The target was a DUF4843 domain-containing protein from Bacteroidia.

Target sequence: MKTSKYIFLFLLISVLCSCGKDEFKPYDQAFIHIMKDEISTTTVSSKANYVAEYKIFLSSKPLTEKLTVTYSISTGEGLQQGVDYELVNTSGELTFLPGIYDMPVRIRWKSHVLDPQKDNSLTIRIESNSLGLTMGLPGKNENQREFTITKIN

Starting minibinder sequence: MSKSKDRYVIIITDEDGKVTKERVSSLKDVEKVIRKYAKEDKSGELEFLVIDLIRRPSFFYNLDSSLEEILKRVRKNIEYVEKQ

In silico complex, binder last:
């Protein structure tokens, strides 16, 4: 007799639990992306002589462990390291500690007159990360996985 | 005619990769922007990045469900950030 009361209550609780669907979880699409002024491209003067920062951003819930992000630098034939730019960080790696939501890629631009008929661009690309987060925006086009700087005269 | 400082930037990217930016000061205006572009879109390929200029991180949306469902996600995300 008394055991049937507990079974009935248990079944009611089980039904409620099985019907409890999470309709929405905030931040369920974590991603890493690169932009400046909300876009994926910019220009820099061929007369530039300064260290520029190009930030890689994290969109996620607060991390509970560090995130390591690797990126690559590539250029068109018009730019030469040591002449047009230098890499401040040569490892190609950034660390996001818990609570950090952006980290800079630093490029030292050097003054050098360009050949405007050549590809005078430098591209930063997010290559990998230690937590398996989406690189670029989650859509099919991977927007903001790369950032391109073009030097101009 | 003084206006509130912008709180959100909405980056709208179309099927050809053309970027349009909208700056607004409230959740209701974020919803209005997304509704405007989604209703006028014929491609089904618009992408929205909503950047909170004060509180980070950002949120991504595409047209993968009904407009009402997308706007529900927008509201819940922004409300979640406000409670943090």
């Amino acid at each position: 007799m008394k055991t049937s009361k507990y079974i009935f209550l248990f079944l009611l609780i089980s039904v409620l639990c099985s019907c409890g669907k999470d309709e929405f979880k905030p931040y369920d699409q974590a991603f890493i992306h690169i932009m400046k002024d909300e876009i994926s491209t910019t220009t820099v003067s061929s007369k530039a002589n300064y260290v520029a920062e190009y930030k890689i951003f994290l969109s996620s819930k607060p991390l509970t462990e560090k995130l390591t992000v690797t990126y690559s630098i590539s250029t068109g034939e018009g730019l030469q390291q040591g002449v047009d730019y230098e890499l401040v960080n040569t490892s190609g790696e950034l660390t996001f500690l818990p609570g950090i939501y952006d980290m800079p890629v630093r490029i030292r631009w050097k003054s050098h007159v360009l050949d405007p008929q050549k590809d005078n661009s430098l591209t930063i690309r997010i290559e990998s990360n230690s937590l398996g987060l989406t690189m670029g925006l989650p859509g099919k086009n991977e927007n903001q996985r790369e950032f391109t700087i073009t030097k101009i005269n | 005619m003084s206006k509130s400082k912008d709180r959100y930037v909405i980056i709208i990217t179309d099927e050809d990769g053309k970027v349009t930016k909208e700056r607004v000061s409230s959740l209701k205006d974020v919803e209005k922007v997304i509704r405007k572009y989604a209703k006028e879109d014929k491609s089904g390929e618009l992408e929205f990045l909503v950047i909170d200029l004060i509180r980070r991180p950002s949120f991504f949306y595409n047209l993968d469900s009904s407009l009402e469902e997308i706007l529900k996600r927008v509201r819940k995300n922004i409300e979640y950030v406000e409670k943090q």

All structures and effects described here were computed by a structural model and remain plausible predictions, untested by experiment.

The first candidate put threonine in place of Glu47 and tyrosine in place of Phe60 in the starting binder, which served as the template. It was predicted to bind much more weakly. Glu47, on the third strand, had hydrogen-bonded to the target's Asn143, whereas the shorter threonine found no steady partner. Phe60, on the fourth strand, had lain against the target's Phe31, Leu137, Pro138 and Gly139. Tyrosine kept most of this packing and hydrogen-bonded to the Pro138 backbone, but no longer rested on Gly139. Either change could have caused the loss, and the template was kept.

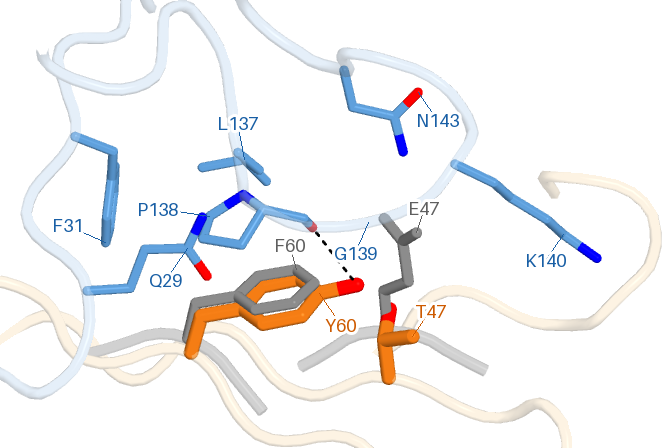
Threonine at 47 and tyrosine at 60 near the target's Phe31, Leu137, Pro138 and Asn143, with old side chains gray, new ones orange and target residues blue. Dashes in these pictures mark polar contacts in a single prediction; the discussion ignores those that don't recur across predictions.

Isoleucine in place of Leu49, together with aspartate in place of Ser58, gave a large predicted loss. Leu49, on the third strand, had packed against the target's Phe31 and Leu137, and Ser58, on the fourth, had made a backbone hydrogen bond to the target's Ser59. The model could not place this candidate reliably. A differently branched side chain may have fitted the nonpolar patch poorly, or a charge beside the backbone bond may have been costly.

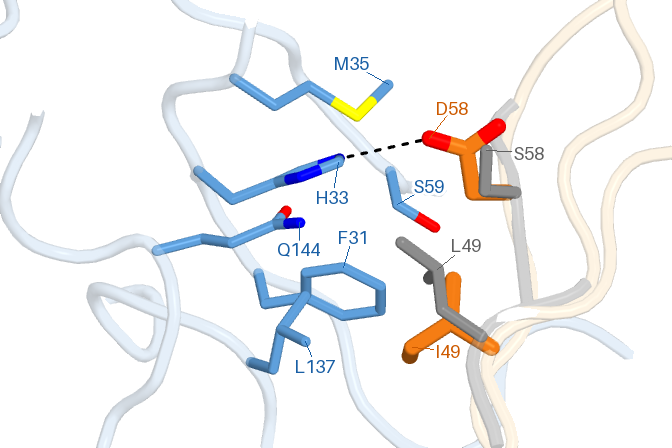
Isoleucine at 49 and aspartate at 58 with the target's Phe31, His33, Ser59 and Leu137.

With tyrosine in place of Phe60 as its only change, the next candidate was predicted to bind more weakly. The ring retained the packing partners of phenylalanine and added a hydrogen bond to the backbone of the target's Gly139. A hydroxyl must shed water to enter a largely nonpolar site, and the new bond perhaps did not repay that cost. The loss was smaller than in the first candidate, suggesting that threonine at 47 had added to it there.

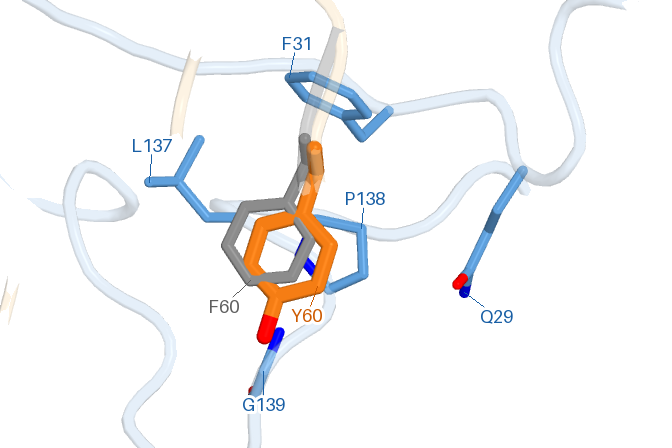
Tyrosine at 60 among the target's Phe31, Leu137, Pro138 and Gly139.

Threonine in place of Gly17, on the second strand, brought a predicted loss. Neither residue made steady contact with the target, so the interface offered no explanation. Glycine allows backbone angles that threonine resists, and the cost may have arisen within the binder's own fold.

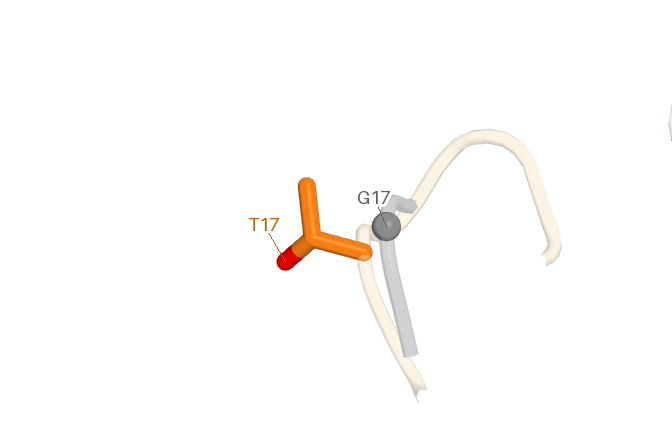
Threonine at 17, with no target residue close enough to be drawn.

Histidine in place of Ser58 left predicted binding about the same. It preserved the backbone bond to the target's Ser59, hydrogen-bonded to the target's His33, and packed against that residue and the target's Phe57. There was evidently room for a ring, but the added contacts brought no clear advantage, and serine stayed.

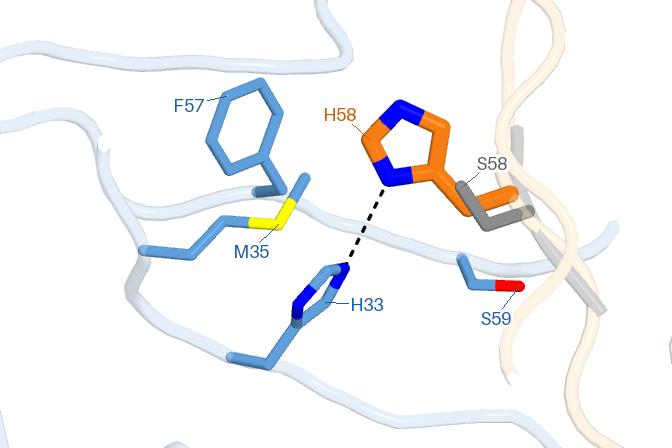
Histidine at 58 beside the target's His33, Phe57 and Ser59.

A candidate with glutamate in place of Arg56 was predicted to bind far more weakly. The arginine, on the fourth strand, had only grazed the target's Tyr27 and Phe57, yet its replacement left the model without a dependable binding arrangement. Such light contacts did not account for the result. The target's Asp102 lay nearby, however, and may have repelled the new negative charge.

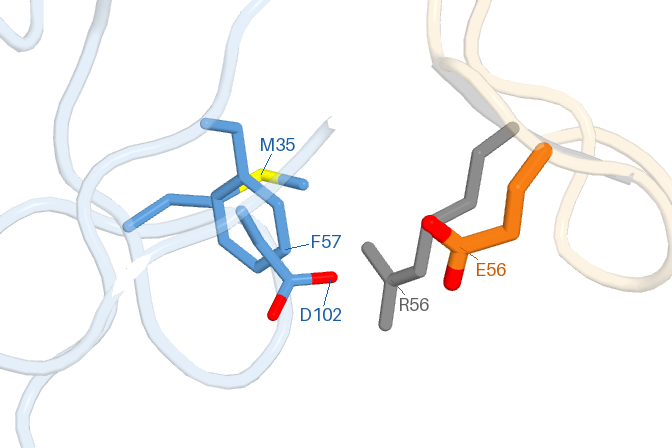
Glutamate at 56 with the target's Met35, Phe57 and Asp102.

Threonine in place of Glu47, combined with leucine in place of Ser58, produced a large predicted loss. The template had hydrogen-bonded through these positions to the target's Asn143 and Ser59, while the candidate had no convincing position on the target. Size alone seemed an unlikely objection at 58, since histidine had fitted. Threonine at 47 had now figured in another steep loss, though again in company.

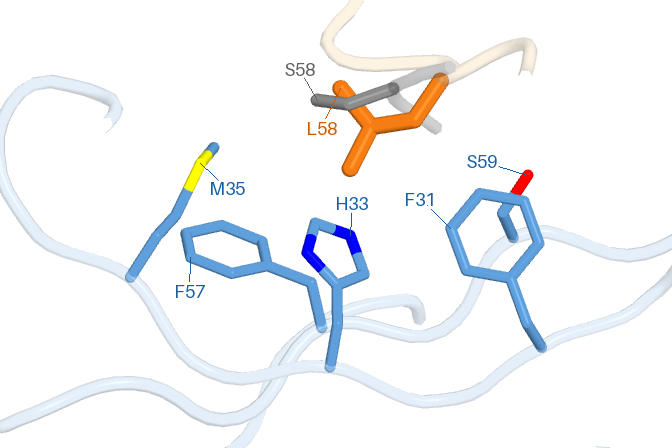
Leucine at 58 near the target's His33, Met35, Phe57 and Ser59.

Placing tyrosine in place of both Arg23 and Phe60 gave a candidate predicted to bind more weakly. Arg23, on the second strand, had formed a salt bridge with the target's Glu38, which the uncharged tyrosine merely brushed. Tyr60 kept its packing and again bonded to the target's Gly139 backbone, while the binder's Ser58 gained a hydrogen bond to the target's His33. Since tyrosine at 60 had caused a comparable loss alone, the value of the salt bridge remained uncertain.

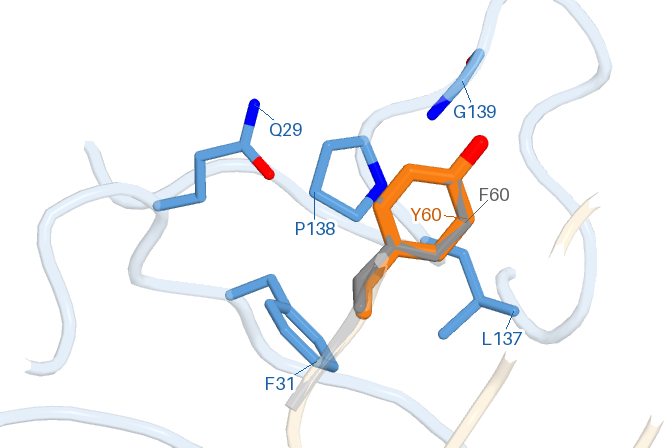
Tyrosine at 60 with the target's Gln29, Phe31, Leu137 and Pro138.

A large predicted loss followed from isoleucine in place of Val9 and alanine in place of Leu49. On the first strand, isoleucine rested against the target's Glu38 as valine had. Alanine still touched the target's Leu137 but no longer reached Phe31. Elsewhere, the binder's Thr13 replaced Glu47 as the hydrogen-bond partner of the target's Asn143, and the binder's Arg56 settled against the target's Tyr101. Poorer filling of the nonpolar patch by alanine was the likeliest cause, although that change was not isolated.

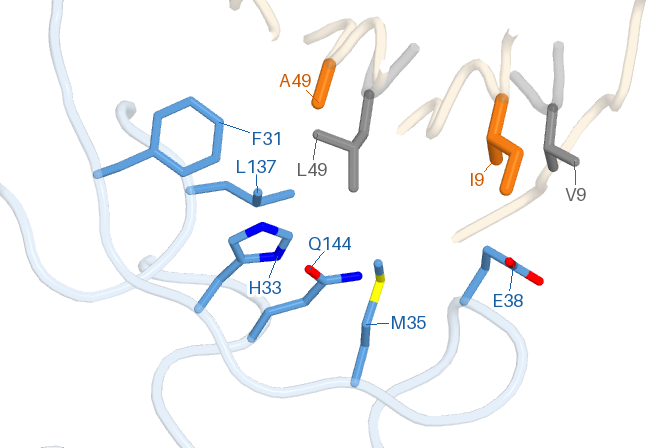
Alanine at 49 and isoleucine at 9 with the target's Phe31, Glu38 and Leu137.

Tyrosine in place of Glu47 was predicted to make the binder hold far more weakly. Where glutamate had hydrogen-bonded to the target's Asn143, the new complex was too uncertain for contacts to be assigned. Together with the threonine candidates, this suggested that the polar target loop around Lys140 and Asn143 preferred a long, flexible, negatively charged partner.

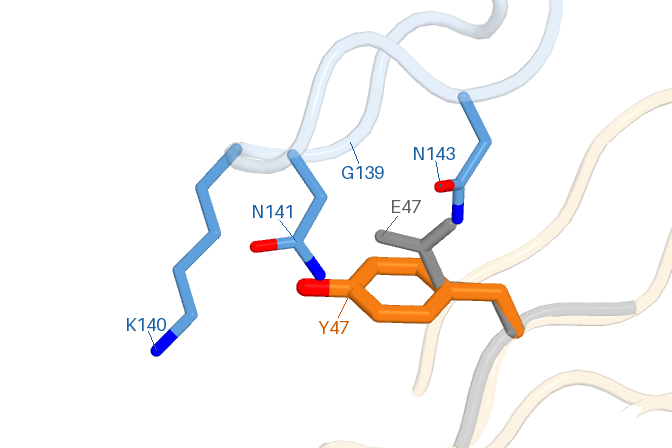
Tyrosine at 47, laid onto the earlier design's pose, beside the target's Gly139, Lys140, Asn141 and Asn143.

With arginine in place of Pro57, the binder was predicted to bind more tightly. The proline, on the fourth strand, had packed against the target's Tyr27, Ser59 and Ser60, whereas arginine lay against the target's Tyr101. Its flat, charged end suits an aromatic ring, and removing proline may also have let the strand settle more comfortably. The binder's Ser58 gained a hydrogen bond to the target's His33. The gain came even though the binder's Arg56 now sat near the like charge of the target's Lys55 and Glu47 lost its bond to the target's Asn143, so that particular bond appeared dispensable. This candidate became the template.

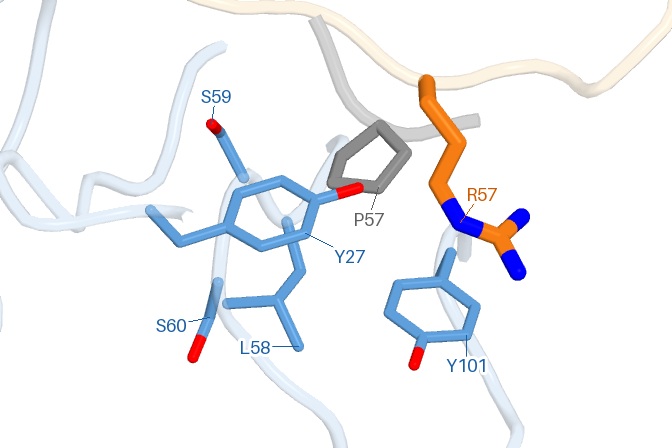
Arginine at 57 with the target's Tyr27, Ser59, Ser60 and Tyr101.

Leucine in place of Phe59 and arginine in place of Phe60 led to a large predicted loss against the new template. Phe59 had packed on the target's Tyr27, and Phe60 on the patch around the target's Phe31 and Leu137. With both rings gone, no credible binding mode emerged. A charge facing that nonpolar patch was probably costly, in keeping with the milder penalty for tyrosine, but the leucine may have contributed too.

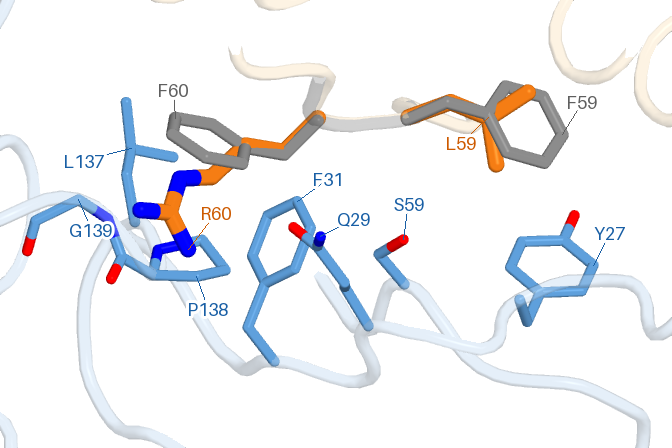
Leucine at 59 and arginine at 60, laid onto the earlier design's pose, near the target's Tyr27, Phe31, Leu137 and Pro138.

The candidate bearing phenylalanine in place of Asn77 was predicted to bind much more weakly. In the template, this residue of the second helix had touched the target's Phe24 and hydrogen-bonded to the backbone of the target's Tyr27. Phenylalanine packed on Tyr27 but gave up both earlier contacts, and the binder's Val81 lost its own contact with Tyr27. Despite the aromatic surroundings, the site seemed to need a compact polar group that could satisfy the target's backbone.

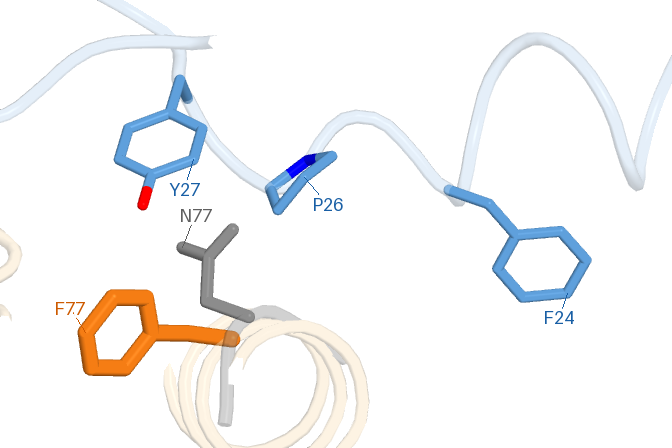
Phenylalanine at 77 beside the target's Phe24, Pro26 and Tyr27.

Leucine in place of Ile11, along with aspartate in place of Glu69, yielded a predicted gain. On the first strand, leucine packed against the target's Glu38 just as isoleucine had, and position 69, in the second helix, had no steady target contact before or after. The contacts did not explain the gain, and neither change could be credited alone. Both joined Arg57 in the template.

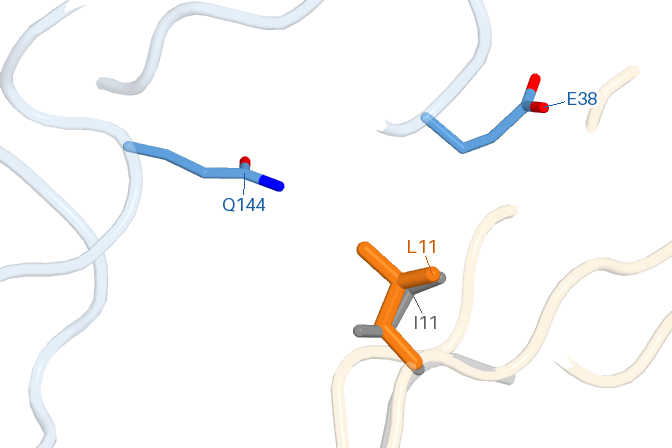
Leucine at 11 near the target's Glu38 and Gln144.

Histidine in place of Ser58, tried on this updated template, made no appreciable difference to predicted binding. Serine already hydrogen-bonded to the target's His33 and, through the backbone, to the target's Ser59. Histidine kept those bonds and added packing on the target's His33 and Phe57, and the binder's Leu49 also met His33. Perhaps offsetting this, the binder's Glu47 lost a bond to the backbone of the target's Lys140, and Ile51 lost contact with the target's Glu38. Serine was retained.

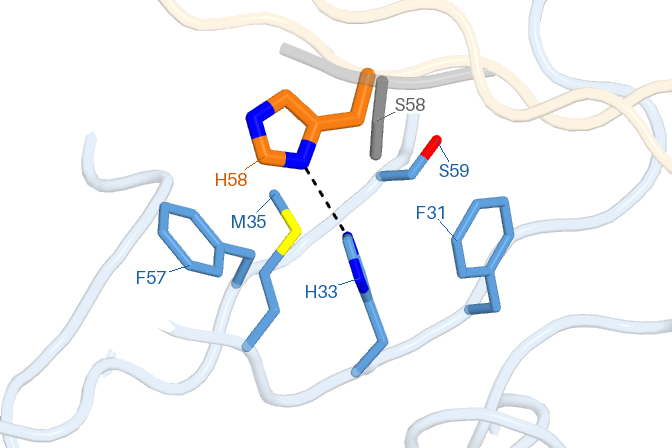
Histidine at 58 with the target's Phe31, His33, Phe57 and Ser59.

For lysine in place of Leu49 with threonine in place of Ser58, the result was a large predicted loss. Leucine had covered the target's Phe31 and Leu137, and serine had bonded to the target's His33 and Ser59, but the candidate could not be positioned with any assurance. Burying a charge against nonpolar side chains was a plausible cause, though the branched threonine could not be excluded. The template stood.

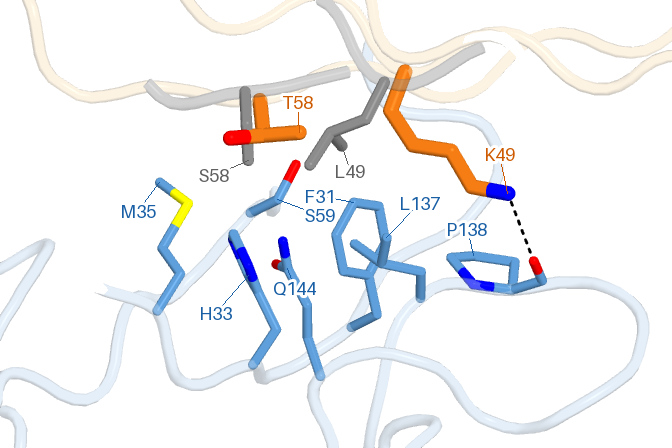
Lysine at 49 and threonine at 58 near the target's Phe31, His33, Ser59 and Leu137.

The best design overall thus carried leucine in place of Ile11, arginine in place of Pro57 and aspartate in place of Glu69. It was predicted to bind far more tightly than the starting binder, with a confidently modelled interface.

Final sequence: MSKSKDRYVILITDEDGKVTKERVSSLKDVEKVIRKYAKEDKSGELEFLVIDLIRRRSFFYNLDSSLEDILKRVRKNIEYVEKQ

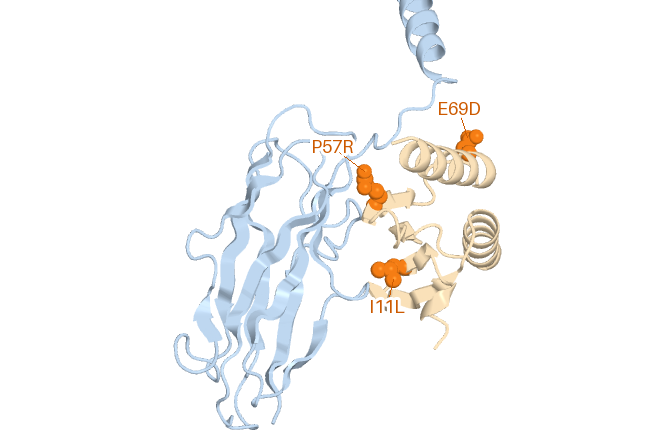
The whole final complex, with the target pale blue, the binder pale orange and the side chains that differ from the start as orange spheres.

Taken together, the predictions favored a binder that covered the target's Phe31 and Leu137 with nonpolar side chains, leucine at 49 and phenylalanine at 60. Along the fourth strand, they favored arginine at 57 against the target's Tyr101, and arginine over glutamate at 56, where the final design formed a salt bridge with the target's Asp102. Serine or histidine served at 58, each bonding to the target's His33 and Ser59. Glutamate was preferred at 47, beside the target's Lys140 loop, and a small polar asparagine at 77, against the backbone of the target's Tyr27.

Other contacts persisted without being tested singly. The binder's Phe59 and Tyr80 packed on the target's Tyr27, its Glu45 paired with the target's Lys140, and its Val9, Leu11, Lys21 and Arg23 surrounded the target's Glu38. The predictions disfavored a hydroxyl on the ring at 60, a negative charge at 56, aromatic bulk at 47 or 77, and threonine at 17. Every candidate that replaced Leu49 also fared much worse in the model, though always with a second change alongside.